Mutating an antibody Fv against an SRPBCC domain-containing protein

The surface covered by the antibody spanned helices and neighbouring loops of an SRPBCC domain-containing protein from Bacteroidota, mixing charged side chains with aromatic and aliphatic ones. All structures and binding effects described here were computed, and however reasonable they look, none was measured.

Target sequence: MKTRTLRQTASFTATPKEVYDLLMDSRKHGKLVGGKVTMSRKAGGKFNVFDGYCHGYNIQLVEGKKIVQAWHFAEDGWPEDHFSTCTFTFQKSATGTRLTFVQQGIPDHLVESLKGGWKQYYWEPMKLQLSRK

Starting antibody: VH: EVQLVESGGGLVQPGGSLRLSCAASGFIFNRGATHWVRQAPGKGLEWVAYIQSAFNYKSYADSVKGRFTISADTSKNTAYLQMNSLRAEDTAVYYCARRRQVDYFSDDDSSLDGLYYWGQGTLVTVSS VL: DIQMTQSPSSLSASVGDRVTITCRASQSIDDDLAWYQQKPGKAPKLLIYSASNLASGVPSRFSGSRSGTDFTLTISSLQPEDFATYYCQQYYTSPYTFGQGTKVEIK

Predicted complex (target, then binder):
């Protein structure tokens, strides 16, 4: 199966720890996406997002700095045993936080859909939620 | 006040089609999922389908796959259930339902699980 | 598909009685279990979510618990307004199946 890599960046007015916690806290993440989220805060721990549309597990967690997770999307042509690797890197900036996001191993036919989805359902809502504090 | 209102039910012959609507007010429709749940006369609840606004993901019960199509129009805060090739066993009251949605600017950290909002239902009768 | 088996299918009880309804999942569903109350001619009403959490506006006489794949709805002191049919639903994975229902009749 051919796979592609997606790379995106986003900036937030919140601290790196605040951005990290928004993604790693089940309740905050659930409020963000408007759905059920269960999210372990331990390496090797499992997660589910969007009422089970997405699931996976944590590979590496460095609080306030880095999240590495295996992500499965329940899409046609995504094998049940295949996981993409999502890396979230948080760097302190003059105005808050710079997020670098890399997703490796996306089934080739889904890259454009996921590119739009991350922007629409994560980066844009996160900017709104974090800037209103 | 959050409200869901179903419409589009009626009498239809076997093999016919109907389009149900679920109009929503009082929340952000482009987030979360809208579910359809049906109840045949004198019977229990049966989950039919949902549409998850994120990534436009859809899922259907086996009993309706290939015949029913769920969709949403976020500009109208409305979800739709297009029902084709209707059968007598599709006769039911059709409810739309959604999870509780909390404004993400609020201090409320409550879990959003379970179908908290329900419409009053719309009756579909499939009969000769 | 995950099968949800409710028992009993019906029961009769007196006001003030403790009532217990059981729902068994055919496989593990973690705590992803909700309970609903439905009165004749009305839409279902959420009572319990996440197996044991009371939904907003639900009286404290209702409670939920889990033991493995067995889930229990308890009404500690049955009231006349609790005459209804009760359903469990799993939301661990689609299709989000319901139990067949338990009709509670007041003697």
């Amino acid at each position: 199966m051919k796979t592609r890599t997606l790379r995106q960046t986003a900036s937030f007015t919140a601290t790196p720890k605040e951005v990290y916690d928004l993604l790693m806290d089940s309740r905050k993440h659930g409020k963000l996406v408007g759905g059920k989220v269960t999210m372990s805060r331990k390496a090797g721990g499992k997660f589910n997002v969007f009422d089970g549309y997405c699931h996976g597990y944590n590979i590496q967690l460095v609080e306030g700095k880095k999240i590495v997770q295996a992500w499965h999307f329940a899409e046609d042509g995504w094998p049940e045993d295949h996981f993409s690797t999502c890396t979230f890197t948080f760097q302190k900036s003059a105005t808050g936080t710079r997020l670098t996001f890399v997703q490796q191993g996306i089934p080739d036919h889904l890259v454009e859909s996921l590119k739009g989805g991350w922007k629409q359902y994560y980066w844009e809502p996160m900017k709104l939620q974090l800037s209103r504090k | 006040e959050v409200q869901l209102v179903e419409s589009g039910g009626g009498l239809v012959q076997p093999g016919g089609s109907l389009r149900l609507s679920c109009a929503a007010s009082g929340f952000i429709f482009n987030r979360g999922a809208t579910h359809w749940v049906r109840q045949a006369p004198g019977k229990g609840l049966e989950w039919v389908a949902y549409i998850q606004s994120a990534f436009n993901y859809k899922s259907y019960a086996d009993s309706v796959k290939g015949r029913f199509t769920i969709s949403a129009d976020t500009s109208k805060n409305t979800a739709y259930l297009q029902m084709n090739s209707l059968r007598a066993e599709d006769t039911a009251v059709y409810y739309c339902a959604r999870r509780r949605q909390v404004d993400y600017f609020s201090d409320d950290d409550s879990s959003l699980d379970g179908l908290y909002y329900w419409g009053q239902g719309t009756l579909v009768t499939v009969s000769s | 598909d995950i099968q949800m088996t409710q028992s009993p299918s019906s029961l009769s009880a007196s006001v003030g009685d403790r009532v217990t309804i059981t729902c068994r999942a055919s496989q593990s569903i973690d705590d992803d279990l909700a309970w609903y109350q439905q009165k004749p001619g009305k839409a279902p009403k959420l009572l319990i979510y996440s197996a044991s959490n009371l939904a907003s506006g639900v009286p404290s006489r209702f409670s939920g618990s889990r033991s493995g794949t067995d889930f229990t709805l308890t009404i500690s002191s049955l009231q006349p307004e609790d005459f209804a049919t009760y359903y469990c639903q799993q939301y661990y994975t689609s299709p989000y199946t319901f139990g067949q229902g338990t009709k509670v009749e007041i003697k």

Residues are numbered sequentially along each chain, without an antibody numbering scheme. Antibody residues are labelled heavy or light, and each mutant was built on the running best and compared with it.

The first mutant, R to N at heavy position 99 in CDR-H3, was predicted to diminish binding. The arginine had rested against target G35 and K36 and formed a salt bridge with target D51. Asparagine is shorter and neutral, so it probably could not replace that pairing, although the mutant could not be placed reliably on the target.

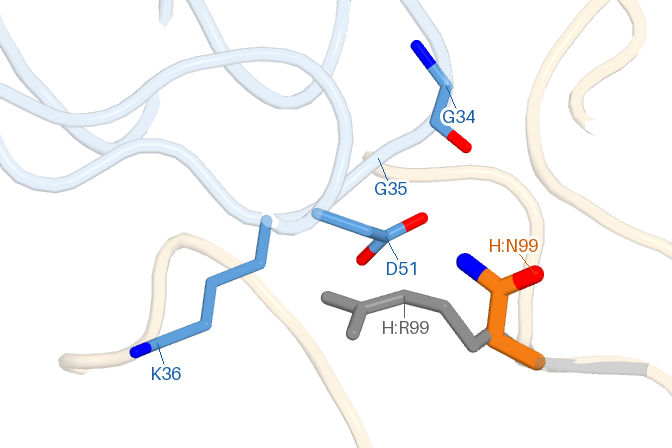
Heavy R to N at position 99, overlaid on the earlier pose near target G35, K36 and D51, with the old side chain gray, the new one orange and target residues blue. These views use one predicted model apiece and draw its polar contacts as dashes; the text follows the consensus of the predictions, so the two can differ.

Changing D to P at heavy position 109, also in CDR-H3, ranked lower. The aspartate had paired with target K31, while the proline mutant had no dependable pose. Proline removes the charge and restricts the backbone, and either effect could have been responsible.

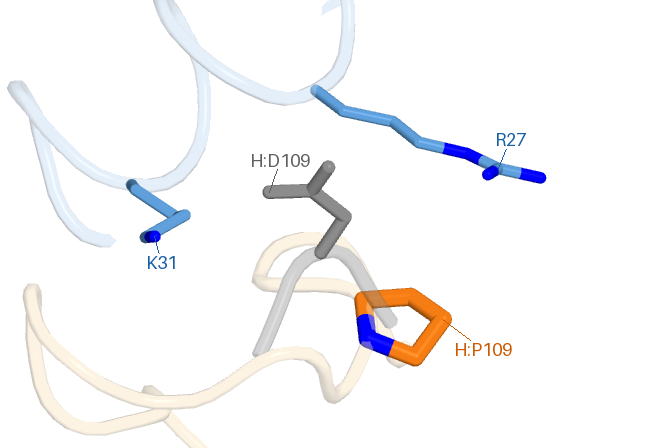
Heavy D to P at position 109, overlaid on the earlier pose near target R27 and K31.

With Y to L at heavy position 104, the modelled interface deteriorated. This CDR-H3 tyrosine had lain against target L128 and Q129 on a helix. The mutant's placement was uncertain, but leucine may have been too small to cover the same surface.

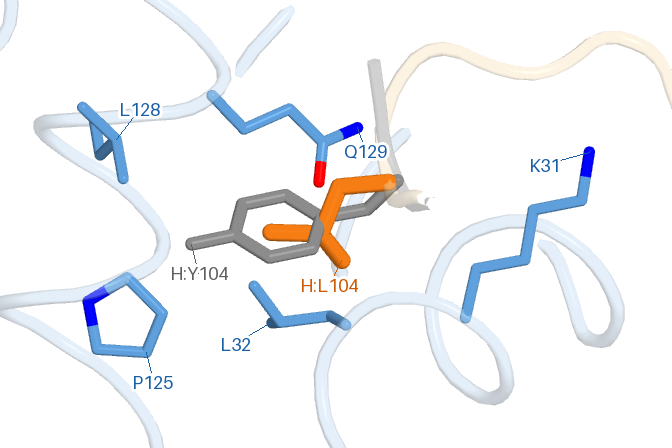
Heavy Y to L at position 104, with target K31, L32, P125, L128 and Q129.

The mutation F to Y at heavy position 55 in CDR-H2 also ranked lower. The phenylalanine had nestled among target F50, Y53, F73, L114, G117 and Y121. No trustworthy pose emerged for tyrosine, whose added hydroxyl may have been hard to accommodate in such a nonpolar pocket.

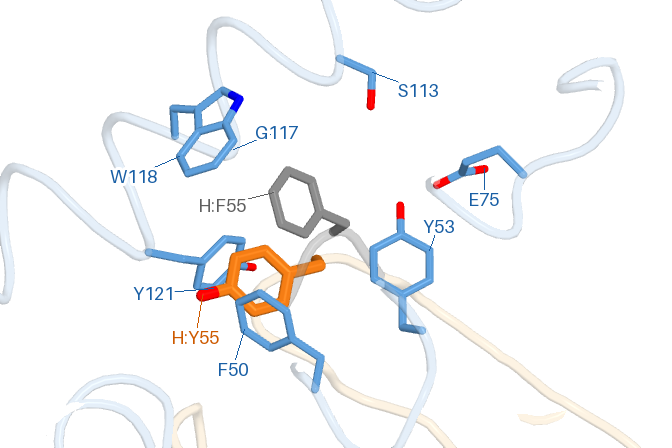
Heavy F to Y at position 55, overlaid on the earlier pose near target F50, Y53, G117 and Y121.

Next, Y to D at light position 91 in CDR-L3 was predicted to boost binding greatly, and this mutant became the running best. Where tyrosine had simply leaned on target K36, aspartate formed a salt bridge with it. Heavy D113 gained one too, so the lysine, already paired with light D32 in the starting antibody, now had further acidic partners. That likely outweighed its new closeness to the positive heavy R99. In CDR-H2, heavy Y57 gained contact with target G52, while heavy Q52 and A54 lost their packing on target F50 and heavy S53 lost a backbone hydrogen bond to target Y121.

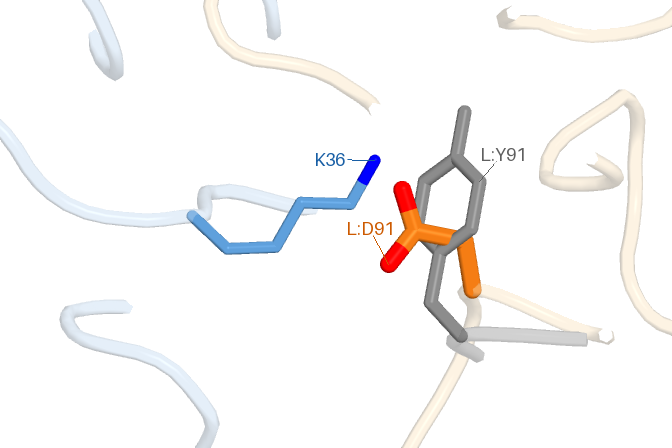
Light Y to D at position 91 beside target K36, with the old binder overlaid on the new pose.

Combining R to K at heavy position 99 with Y to P at light position 92 ranked far lower. The arginine had bridged to target D51, the CDR-L3 tyrosine had only grazed target T38, and the mutant's pose was unreliable. Lysine keeps the charge with different hydrogen-bonding geometry, and proline may have distorted the loop beside light D91, but the two effects could not be separated.

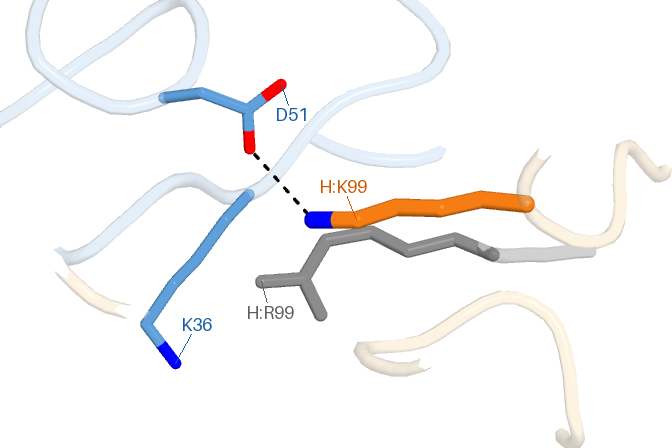
Heavy R to K at position 99, with target K36 and D51.

After D to N at heavy position 107 in CDR-H3, predicted binding was essentially unchanged, and the running best stayed. A salt bridge with target R132 gave way to a faint contact with target K31. This suggested that the bridge, near the target's C terminus, contributed little.

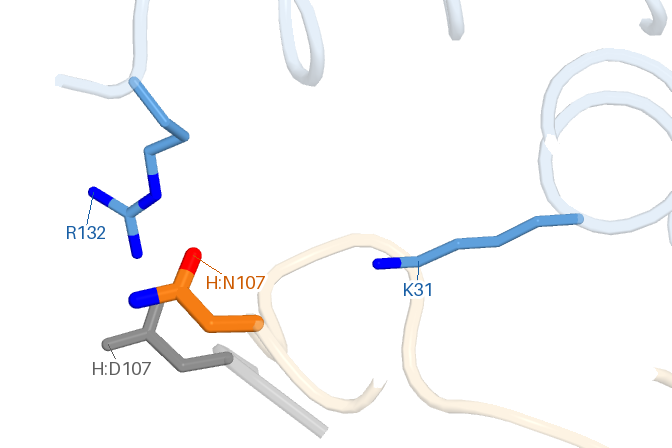
Heavy D to N at position 107, with target K31 and R132.

The modelled interface deteriorated sharply when Q to N at heavy position 52 was paired with D to Y at light position 91. The glutamine had just brushed target F50 and D51, whereas the aspartate had held target K36. Removing that salt bridge was the likelier cause, though two simultaneous mutations and an uncertain pose left the question open.

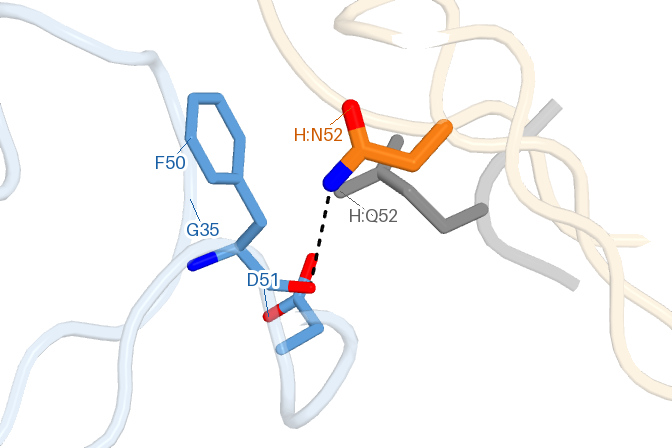
Heavy Q to N at position 52, with target G35, F50 and D51.

Replacing D with T at heavy position 113 in CDR-H3 was predicted to diminish binding severely. The aspartate had been another salt-bridge partner of target K36, a role neutral threonine cannot fill. The mutant could not be positioned with confidence, but the result again pointed to a need for negative charge around this lysine.

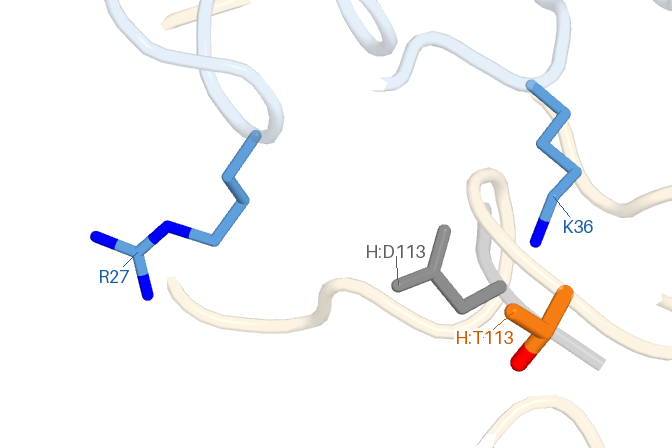
Heavy D to T at position 113, with target R27 and K36.

A double mutant in CDR-L3, D to Y at light position 91 and Y to W at light position 96, ranked far lower. It gave up the acid facing target K36 and enlarged a ring that had scarcely reached target D51. No reliable pose was found, and the tryptophan's own effect remained unknown.

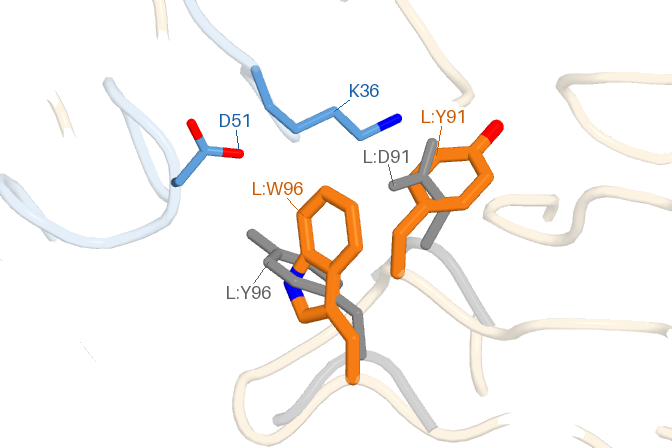
Light D to Y at position 91 and Y to W at position 96, overlaid on the earlier pose near target K36 and D51.

With F to L at heavy position 105 in CDR-H3, the modelled interface improved, making this the running best. Phenylalanine had touched target L128, and leucine reached both L128 and Q129. Heavy Y104 gained a backbone hydrogen bond to target Q129, heavy D109 recovered its salt bridge with target K31, and light Y96 again hydrogen-bonded to the backbone of target D51. The smaller hydrophobic side chain perhaps let the loop settle more snugly against the helix.

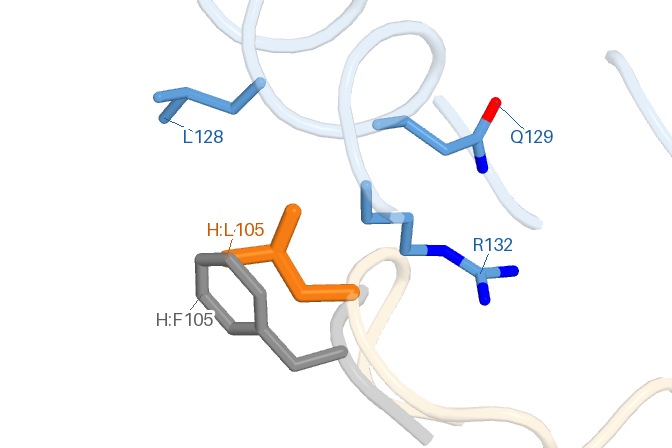
Heavy F to L at position 105, with target L128, Q129 and R132.

The mutation Y to T at light position 96 ranked about level and was not kept. Threonine made no lasting contact in place of the tyrosine's hydrogen bond to target D51, and heavy Y104 lost its bond to target Q129. Both bonds therefore appeared dispensable.

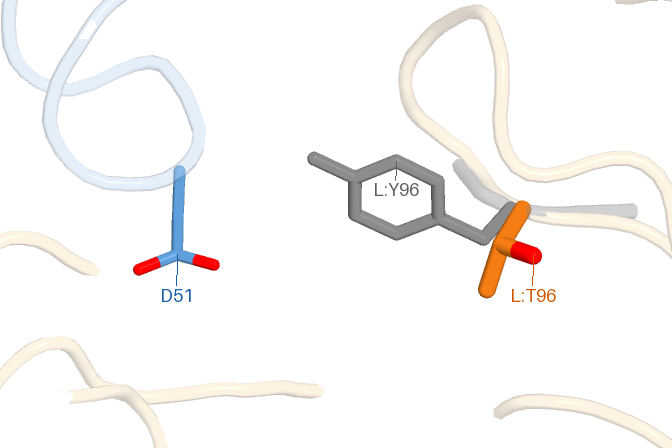
Light Y to T at position 96, with target D51.

Together, L to E at heavy position 105 and S to A at heavy position 106 were predicted to diminish binding greatly. The leucine had covered target L128 and Q129, and the serine had made backbone hydrogen bonds to target K31 and R132. Neither replacement kept a steady contact. Heavy Y104 traded its bond to target Q129 for one to L32, and heavy R31 and light Y96 each lost a hydrogen bond. A charged glutamate plausibly suited target L128 poorly, but the alanine may have shared the blame.

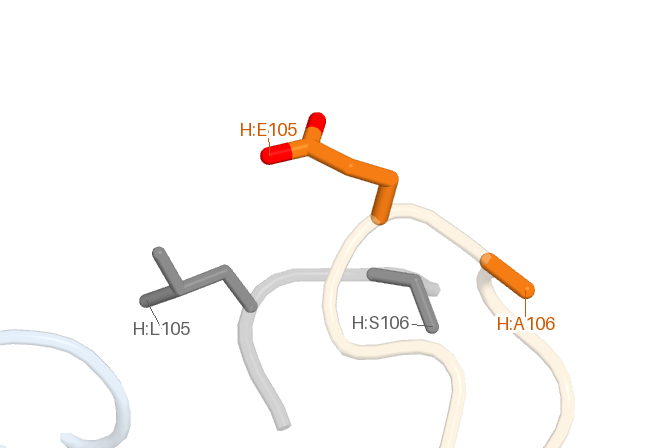
Heavy L to E at position 105 and S to A at position 106, with the old binder overlaid on the new pose and no target residue near enough to draw.

In CDR-H1, R to S at heavy position 31 with A to N at heavy position 33 left predicted binding about the same, so neither was carried forward. Serine lost the arginine's hydrogen bonds to the backbone of target L32 and V33, while asparagine turned simple packing on target D51 into a hydrogen bond. Heavy Y104 gained packing on target L128, but it and heavy G32 each lost a backbone bond. Gains and losses may have cancelled.

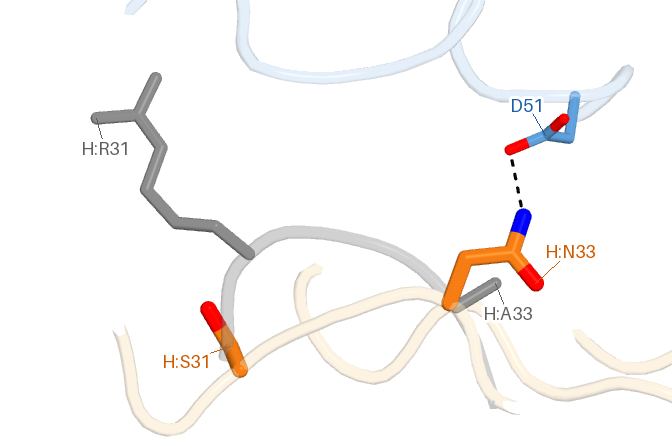
Heavy R to S at position 31 and A to N at position 33 near target D51, with the old binder overlaid on the new pose.

On its own, D to Y at light position 91 ranked far lower. The salt bridge with target K36 reverted to plain packing, and heavy G32 and Y104 lost backbone bonds to target G34 and Q129. This isolated the aspartate's value and suggested that its removal could have accounted for both earlier double mutants containing this reversal.

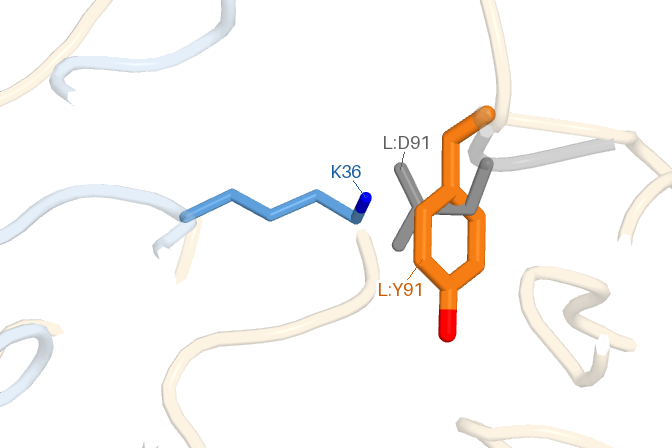
Light D to Y at position 91 beside target K36, with the old binder overlaid on the new pose.

Pairing Y to F at heavy position 50 with Q to I at heavy position 52, both in CDR-H2, was predicted to boost binding greatly, and both were kept. Phenylalanine retained the packing on target D51 without the tyrosine's hydrogen bond to its backbone. Isoleucine packed against target F50, which glutamine had only skimmed. Light Y96 now packed on target D51 and hydrogen-bonded to it, while heavy R31, G32 and S106 each lost a hydrogen bond. Better nonpolar contact with the target's aromatic ring was a plausible explanation, but neither mutation was tested alone.

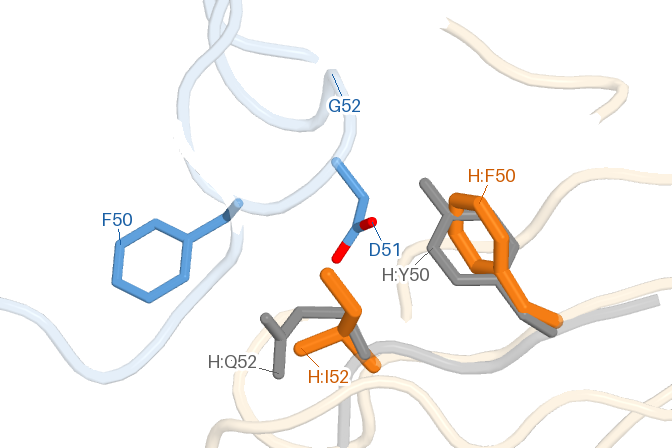
Heavy Y to F at position 50 and Q to I at position 52, with target F50, D51 and G52.

That mutant was the best overall, ranking far higher than the starting antibody with a confidently modelled interface. It carried light D91 and heavy F50, I52 and L105.

Final antibody: VH: EVQLVESGGGLVQPGGSLRLSCAASGFIFNRGATHWVRQAPGKGLEWVAFIISAFNYKSYADSVKGRFTISADTSKNTAYLQMNSLRAEDTAVYYCARRRQVDYLSDDDSSLDGLYYWGQGTLVTVSS VL: DIQMTQSPSSLSASVGDRVTITCRASQSIDDDLAWYQQKPGKAPKLLIYSASNLASGVPSRFSGSRSGTDFTLTISSLQPEDFATYYCQQDYTSPYTFGQGTKVEIK

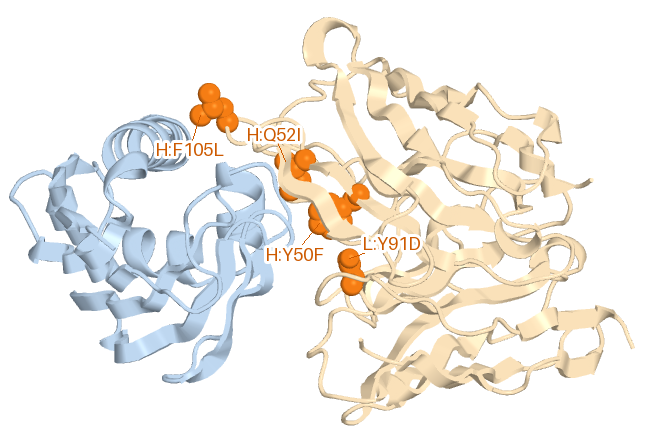
The whole final complex, with the target pale blue, the binder pale orange and side chains that differ from the start as orange spheres.

Against this target, the predictions favor acidic side chains around target K36, supplied by light D91 and heavy D113 alongside light D32. They also favor arginine at heavy 99 facing target D51 and aspartate at heavy 109 facing target K31. The aromatic patch of target F50, Y53 and Y121 suits phenylalanine at heavy 55, with the nonpolar pair of heavy F50 and I52 nearby. The helix bearing target L128 suits tyrosine at heavy 104 and leucine at heavy 105, while heavy 107 and light 96 appear more tolerant. The predictions argue against neutralizing the partners of target K36, adding a hydroxyl at heavy 55, shrinking heavy 104 or placing proline at heavy 109, and less certainly against a charge at heavy 105.